The target is a DUF86 domain-containing protein from Thermoprotei, possibly a single domain of it: MIINSLIESLGEYTKRLEELTLDDWRALYAGVYLLQIQAQALIDIVVKGCSELGLKVEGYVEAGKKLMDVGIISKEEFEFYRRVVGFRNIAVHAYASIDLEIVRRIITEREFERVYYLALKIVNELKKRGIDP

The starting binder is an antibody Fv: VH: EVQLQESGPSLVKPSQTLSLTCSVTGDSVASNSWSWIRKFPGNKLEYMGYISYDGSATYHPSLKSRISITRDTSKNQHYLQLSSVTTEDTATYYCANYTLYYWGEGTLVTVSA VL: DIVLTQSPATLSVTPGDSVSLSCRASQSVGYYLHWYQQKSHESPRLLIKYALKSMSGIPSRFSGSGSGTDFTLSINSVETEDFGMYFCQQDEQDLRTFGGGTKLEIK

This is the structural model for those sequences.
């Protein structure tokens, strides 16, 4: 189903980020792109999860908050998700304003790994509630 | 390769302030977040806190009144201060990066009269 | 605080045996559970991140499983260099905690 396809794609993007060596400007911009599509995949999983639970949402941040309110994600996980939404908004709408030092930190500190494992937790929590991804 | 090295006194008297330095090579203190951990006799590990890349610090609640973590980005160092120490603060102190992948060698600090 | 309870406290084995080390959390930590090895006079070494991900350079005989509150570190065919302490650690919250450790020792 759609959620299974999204988690598989997110896993691939995460693997590509893990393999990335930041040795020149091309690798850094590949990192920007991979982070953007990784972020979008997580957001899509969150929004689709809300739809499958019958939760009405009008925005990406609200979708994450609703999953927190029903106990699928913790407060710390919601705060992390909100930062992911913030990054995606900059990457999509304000590309020229991207701070490449932030991109470098996300990759070198491996913060992108948390995106995948948050998504995996969400998928498994949905399965526990009878939602077949 | 990131390397971390703790330095400071190995013996501190009760009621004094324990002060340790972590020197970092192979990465910039300003670019990452950095942790302090201690291991008590009996192999119990306690996460003490971290300093974020933006200079703000977060501490274990049980230590919050006595702990300070700071940095000097020009020296590529970060620091631990623990005030009003007692013999219960005797431990091996480690610095590490935020994700706890890179650890220093550790330094034993004994608090005794 | 999230309490991590490791069992057994000590595990005595012969090289070649396969073993499992348990870590249980007082509340769900999702996948945010990590495993470290610490040998005598050494610093901790990260083995498994996010319950499941073996770190680069870690022998394939080490694997992690579990999520939520129940986690296992498995060592298939223990080698002599594997003896030492094993700790789990959670970072679901900024207030990170460690388990009490399992000592893996030669029988």
């Amino acid at each position: 189903m759609i959620i299974n396809s999204l988690i598989e794609s997110l896993g691939e993007y995460t693997k590509r980020l893990e393999e990335l060596t930041l040795d020149d400007w091309r690798a850094l911009y590949a990192g920007v792109y991979l982070l953007q599509i990784q972020a979008q995949a997580l957001i899509d999983i969150v929004v689709k999860g809300c739809s499958e639970l019958g939760l009405k949402v009008e925005g990406y941040v609200e979708a994450g908050k609703k999953l927190m309110d029903v106990g699928i994600i913790s407060k710390e996980e919601f705060e992390f998700y909100r930062r992911v939404v913030g990054f995606r908004n900059i990457a999509v709408h304000a590309y020229a304003s991207i701070d490449l030092e932030i991109v470098r930190r996300i990759i070198t500190e491996r913060e992108f790994e948390r995106v995948y494992y948050l998504a995996l937790k969400i998928v498994n929590e949905l399965k526990k509630r009878g939602i077949d991804p | 390769e990131v390397q971390l090295q703790e330095s400071g006194p190995s013996l501190v008297k009760p009621s004094q302030t324990l002060s340790l330095t972590c020197s970092v090579t192979g990465d910039s203190v300003a670019s990452n977040s950095w942790s302090w951990i201690r291991k008590f006799p009996g192999n119990k590990l306690e996460y003490m806190g971290y300093i974020s890349y933006d200079g703000s610090a977060t501490y274990h609640p049980s230590l919050k009144s006595r702990i300070s973590i700071t940095r000097d980005t020009s020296k590529n160092q970060h620091y631990l201060q623990l005030s009003s120490v007692t013999t219960e603060d005797t431990a091996t102190y480690y610095c590490a990066n935020y994700t706890l992948y890179y650890w220093g060698e550790g330094t034993l600090v004994t608090v005794s009269a | 605080d999230i309490v991590l309870t490791q069992s057994p406290a000590t595990l005595s084995v012969t090289p070649g045996d396969s073993v499992s080390l348990s870590c249980r959390a007082s509340q769900s930590v999702g996948y945010y559970l990590h495993w470290y090895q610490q040998k005598s006079h050494e610093s901790p070494r990260l083995l498994i991140k996010y319950a499941l991900k073996s770190m680069s350079g870690i022998p394939s005989r080490f694997s992690g499983s579990g999520s939520g509150t129940d986690f296992t570190l498995s060592i298939n065919s223990v080698e002599t260099e594997d003896f030492g302490m094993y700790f789990c650690q959670q970072d679901e919250q900024d207030l990170r905690t460690f388990g009490g450790g399992t000592k893996l020792e030669i029988k």

The site is mostly helical and rich in charge. It takes in E18, a patch from S74 to F80, and a stretch from D99 to N124 where glutamates and arginines mingle with residues such as I102, Y117 and L120. Binder residues are labelled heavy or light, unlabelled residues belong to the target, and numbering is sequential along each chain. All structures and effects here come from computed predictions of the interface, not from measurement. Each trial edits the working design, the best one so far.

Q: Light D91, in CDR-L3, forms a salt bridge and a backbone hydrogen bond with R114. What does light D91A do?

A: Predicted binding is weaker, and the edit is dropped. The variant cannot be placed reliably on the target, but alanine has no charge, so losing the salt bridge is the likely cost.

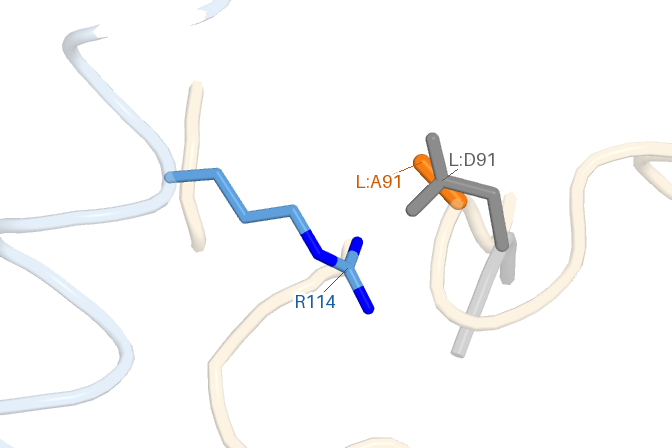
Light D91A beside R114, with the old side chain in gray, the new one in orange and target residues in blue. Here and below, any dashes link polar atoms that lie close in one sampled model; the text counts only contacts that most of the models share.

Q: Heavy S33 in CDR-H1 and heavy T99 in CDR-H3 only graze E109. What follows from heavy S33D with heavy T99N?

A: The modelled interaction gets stronger, and both edits enter the working design. Heavy D33 lies against R105 in a salt bridge, heavy N99 hydrogen-bonds to E111 and the backbone of E109, and heavy Y53 now reaches I102. Both new side chains seem to find polar partners, though their contributions cannot be separated.

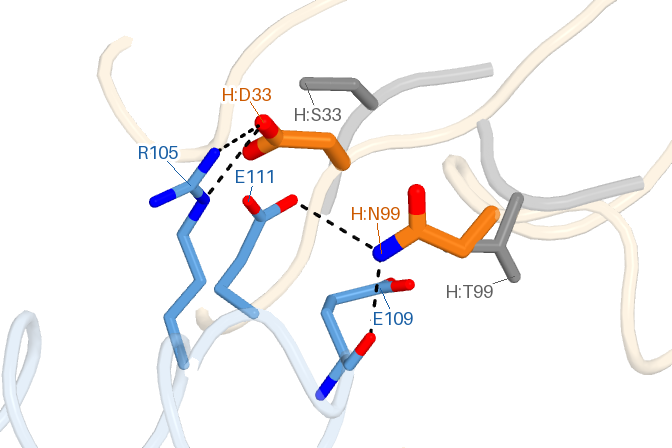
Heavy S33D and heavy T99N with R105, E109 and E111.

Q: Heavy N97, in CDR-H3, hydrogen-bonds to E109. How does heavy N97F fare?

A: It scores far below the working design and is discarded. No dependable pose emerges. Phenylalanine's side chain cannot donate that hydrogen bond, and a bulky nonpolar ring probably sits poorly beside a carboxylate.

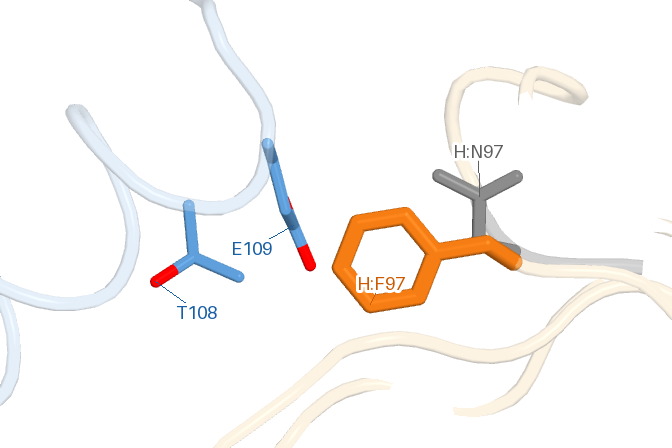
Heavy N97F with T108 and E109.

Q: Heavy N32, in CDR-H1, hydrogen-bonds to T108, while heavy N99 bonds to E109 and E111. What about heavy N32K plus heavy N99S?

A: The pair is predicted to bind much worse, so neither is kept. With the pose uncertain, either edit could be responsible: lysine brings positive charge near R105, and serine may be too short to replace the asparagine's bonds.

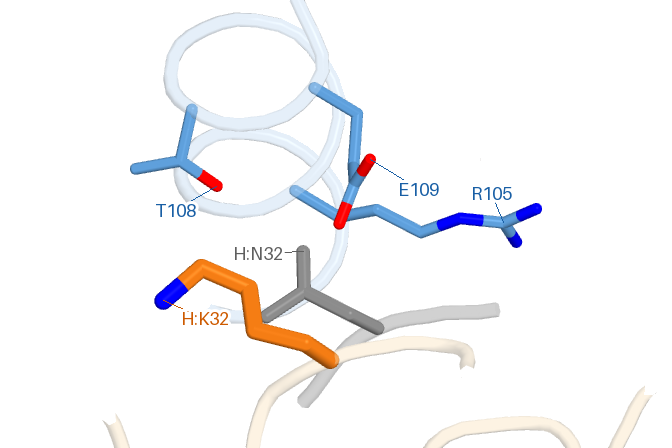
Heavy N32K with R105, T108 and E109.

Q: Light E92, in CDR-L3, hydrogen-bonds to S74, rests on E76 and lies near the like-charged E77. What if light E92R is combined with heavy N97E, which replaces a hydrogen-bond partner of E109?

A: Predicted binding is far weaker, and the working design stands. There is no trustworthy pose to inspect. Heavy E97 would plausibly repel E109, so this result cannot show whether the arginine alone is harmful.

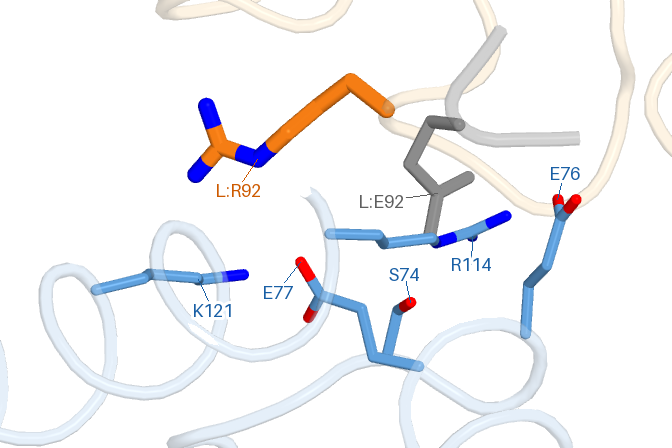
Light E92R with S74, E76, E77, R114 and K121.

Q: Heavy S31, in CDR-H1, hydrogen-bonds to E101. Light Y32, in CDR-L1, leans on E77 and R114 and hydrogen-bonds to E77. What comes of heavy S31R with light Y32F?

A: The modelled interaction gets much weaker, and both edits are set aside. The binder's placement is unclear. Phenylalanine lacks tyrosine's hydroxyl, and the arginine may be repelled by R104 and R105, but neither effect is isolated.

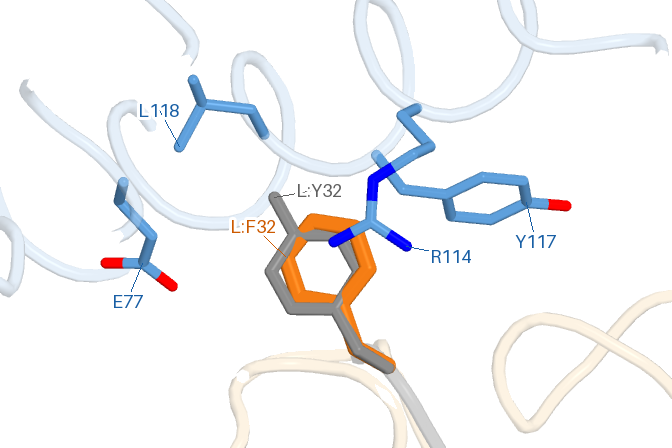
Light Y32F with E77, R114, Y117 and L118.

Q: Heavy Y98, in CDR-H3, just brushes E109 and E111, to which heavy N99 is hydrogen-bonded. How does heavy Y98R with heavy N99D compare?

A: This variant scores far below the working design and goes no further. It has no reliable pose. Aspartate trades a hydrogen-bond donor for negative charge beside the glutamates, which could mask any benefit from the arginine.

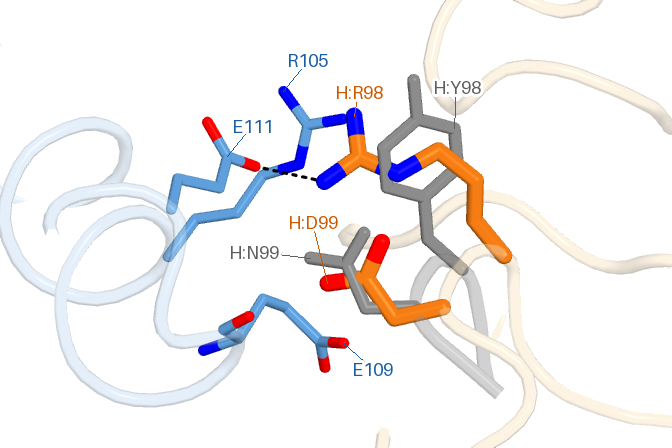
Heavy Y98R and heavy N99D with R105, E109 and E111.

Q: Light Q93, in CDR-L3, rests against E76. What is the effect of light Q93E?

A: Predicted binding is much weaker, so the glutamine stays. The pose is unresolved, but since the two side chains have nearly the same shape, repulsion from E76 is the likely explanation.

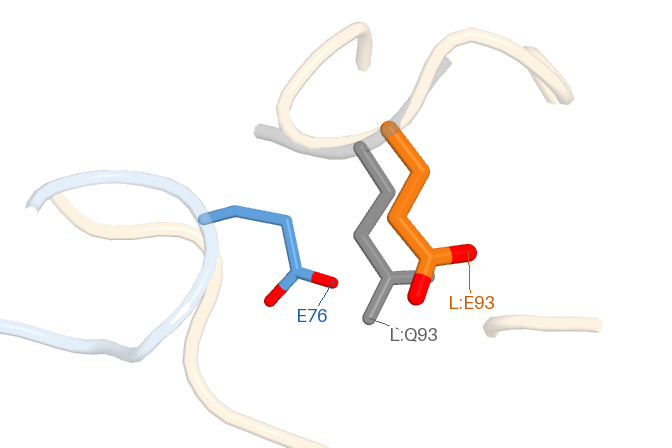
Light Q93E beside E76.

Q: Light Y50, in CDR-L2, lies across E113, R114 and Y117. What happens with light Y50R?

A: The variant is predicted to bind far worse and is rejected. No convincing pose is found. Arginine could in principle pair with E113, but it gives up the aromatic ring and puts positive charge near R114, both plausible costs.

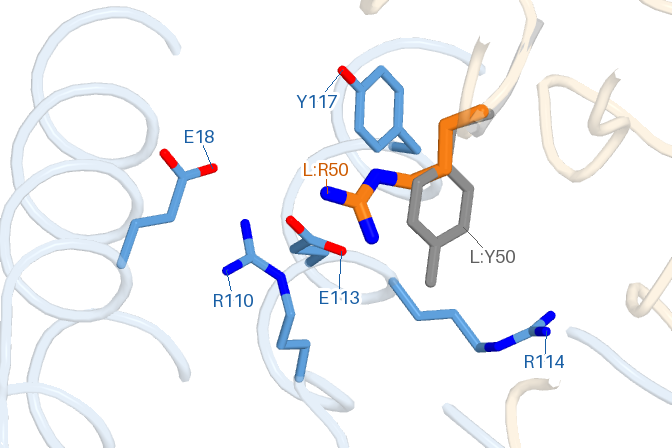
Light Y50R, laid onto the earlier design's pose, with E18, R110, E113, R114 and Y117.

Q: Heavy N32 hydrogen-bonds to T108. What does heavy N32S change?

A: The modelled interaction gets weaker, and the edit is left behind. Serine makes only glancing contact with R105 and E109, and heavy S31 loses its bond to E101. The shorter side chain apparently cannot reach T108.

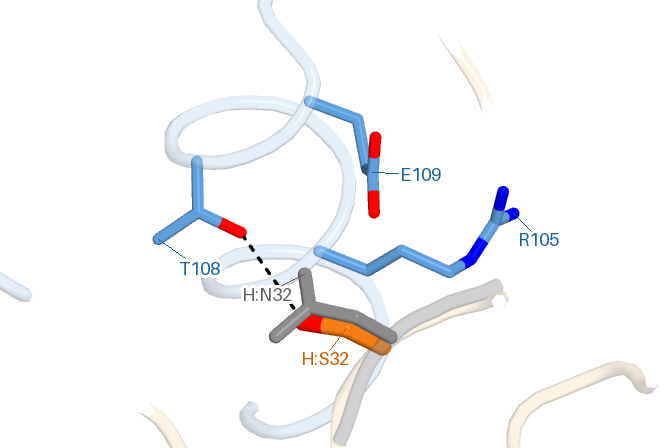
Heavy N32S with R105, T108 and E109.

Q: And if that same partner of T108 is replaced through heavy N32H?

A: This scores above the working design and is carried forward. Histidine nestles against T108 and E109 and hydrogen-bonds to E109. Heavy S31 and heavy D33 gain backbone bonds to T108 and E109 respectively, although the bonds from heavy S31 to E101 and light Y32 to E77 disappear. A polar ring seems to fill this spot better than asparagine or serine.

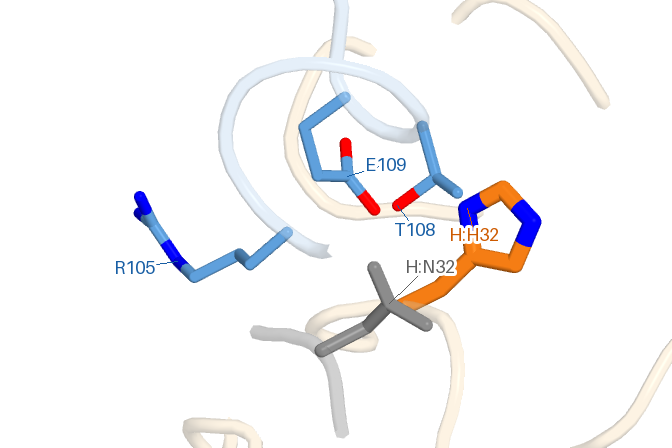
Heavy N32H with R105, T108 and E109.

Q: Heavy Y98 now skims R105, E109 and E111. What results from heavy Y98K?

A: Predicted binding is stronger, and the lysine joins the working design. It forms a salt bridge with E111 and a backbone hydrogen bond with E109. Nearby, heavy A30 and heavy H32 gain backbone bonds to R105, and heavy D33 settles against E109 as heavy H32 eases off it. A charge pair probably offers more than the underused ring. This makes heavy N99D the likelier culprit in the earlier pair, though arginine need not behave like lysine.

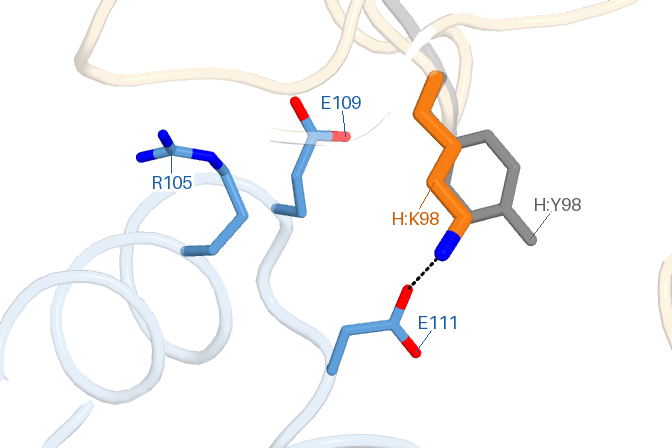
Heavy Y98K with R105, E109 and E111.

Q: Light D91 still holds R114 through a salt bridge and a backbone bond. How does light D91E perform?

A: It is predicted to bind much worse, so aspartate remains. Glutamate keeps the backbone bond but loses the salt bridge, which passes to light E92. Other contacts shift too: heavy H32 and heavy K98 lose backbone bonds, while light Y32 regains its bond to E77. Together with the alanine result, this suggests that both charge and length matter here.

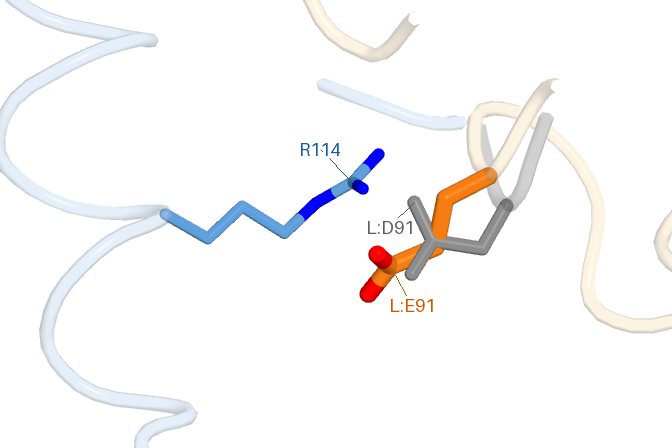
Light D91E beside R114.

Q: Light E92 hydrogen-bonds to S74 and touches E76, with its charge close to both E76 and E77. What does light E92L bring?

A: The modelled interaction gets stronger, and the edit is adopted. Leucine packs against E76 and E77, while the S74 bond and the backbone bond from heavy H32 to R105 are lost. Relief from repulsion probably outweighs those losses, and the glutamates' carbon stems offer a surface to lean on.

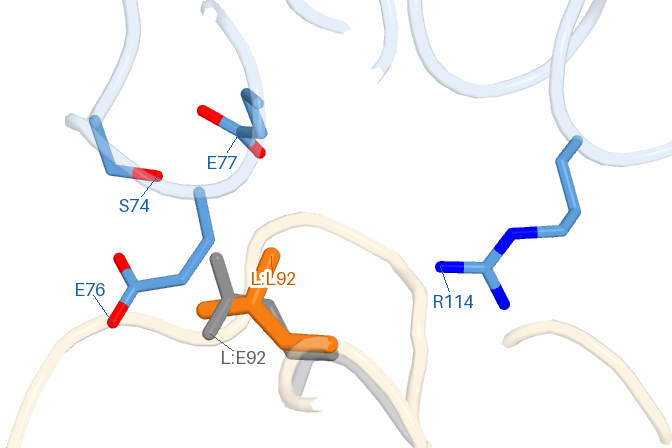
Light E92L with S74, E76, E77 and R114.

Q: Light Y32 now lies along R114 and hydrogen-bonds to its backbone. How does light Y32L turn out?

A: It scores below the working design, which keeps its tyrosine. Leucine hardly reaches R114, so the cost likely comes from losing both the ring's packing and the hydrogen bond.

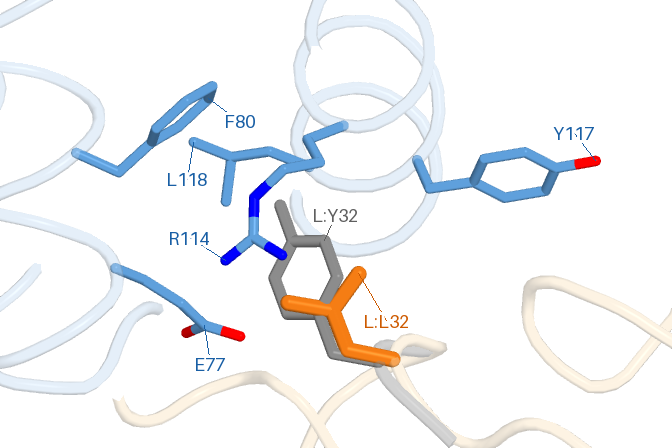
Light Y32L with E77, F80, R114, Y117 and L118.

Q: Heavy S31 now has only faint contact with R104, R105 and T108. What about heavy S31Y?

A: Predicted binding is about the same, and the edit is not retained. Tyrosine rests on R104 and makes a backbone hydrogen bond with T108. The contacts do not explain why this brings no clear gain.

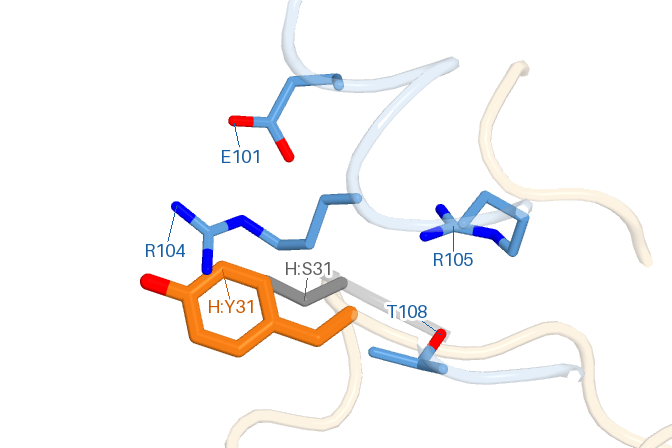
Heavy S31Y with E101, R104, R105 and T108.

The best design carries heavy N32H, heavy S33D, heavy Y98K, heavy T99N and light E92L. It has a confidently modelled interface and is predicted to bind far better than the start: VH: EVQLQESGPSLVKPSQTLSLTCSVTGDSVASHDWSWIRKFPGNKLEYMGYISYDGSATYHPSLKSRISITRDTSKNQHYLQLSSVTTEDTATYYCANKNLYYWGEGTLVTVSA VL: DIVLTQSPATLSVTPGDSVSLSCRASQSVGYYLHWYQQKSHESPRLLIKYALKSMSGIPSRFSGSGSGTDFTLSINSVETEDFGMYFCQQDLQDLRTFGGGTKLEIK

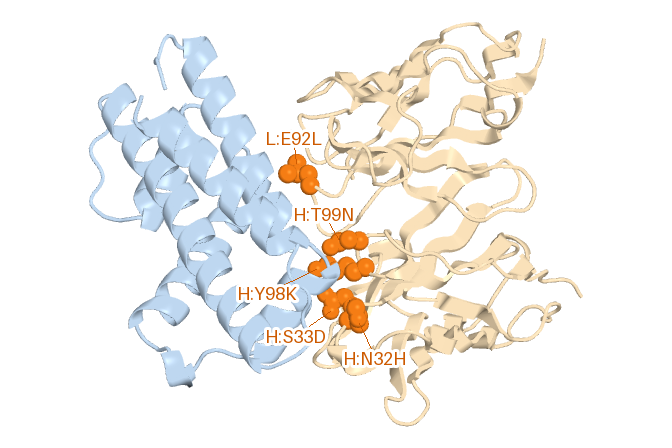
The whole final complex, with the target in pale blue, the binder in pale orange and side chains that differ from the start as orange spheres.

On the heavy side, the predictions favor matching each local charge. Heavy D33 pairs with R105, heavy K98 pairs with E111, and the amides of heavy N97 and heavy N99 hydrogen-bond around E109 and E111. Heavy H32 supplies a polar ring against T108.

On the light side, they favor a short acid, light D91, for R114, flanked by the rings of light Y32 and light Y50. Facing E76 and E77, they prefer the uncharged light L92 and light Q93. Other modelled contacts are untested by edits, including light Y31 on Y117, L120 and K121, heavy Y53 on I102 and R105, and light K53 with E18 and E113.

The predictions argue against placing acids beside E76 and E77, and probably beside E109 and E111, although those acids appear only in paired edits. They also disfavor a nonpolar ring at heavy 97, a shorter side chain at heavy 32, giving up well-seated tyrosines, and removing or lengthening the aspartate that holds R114.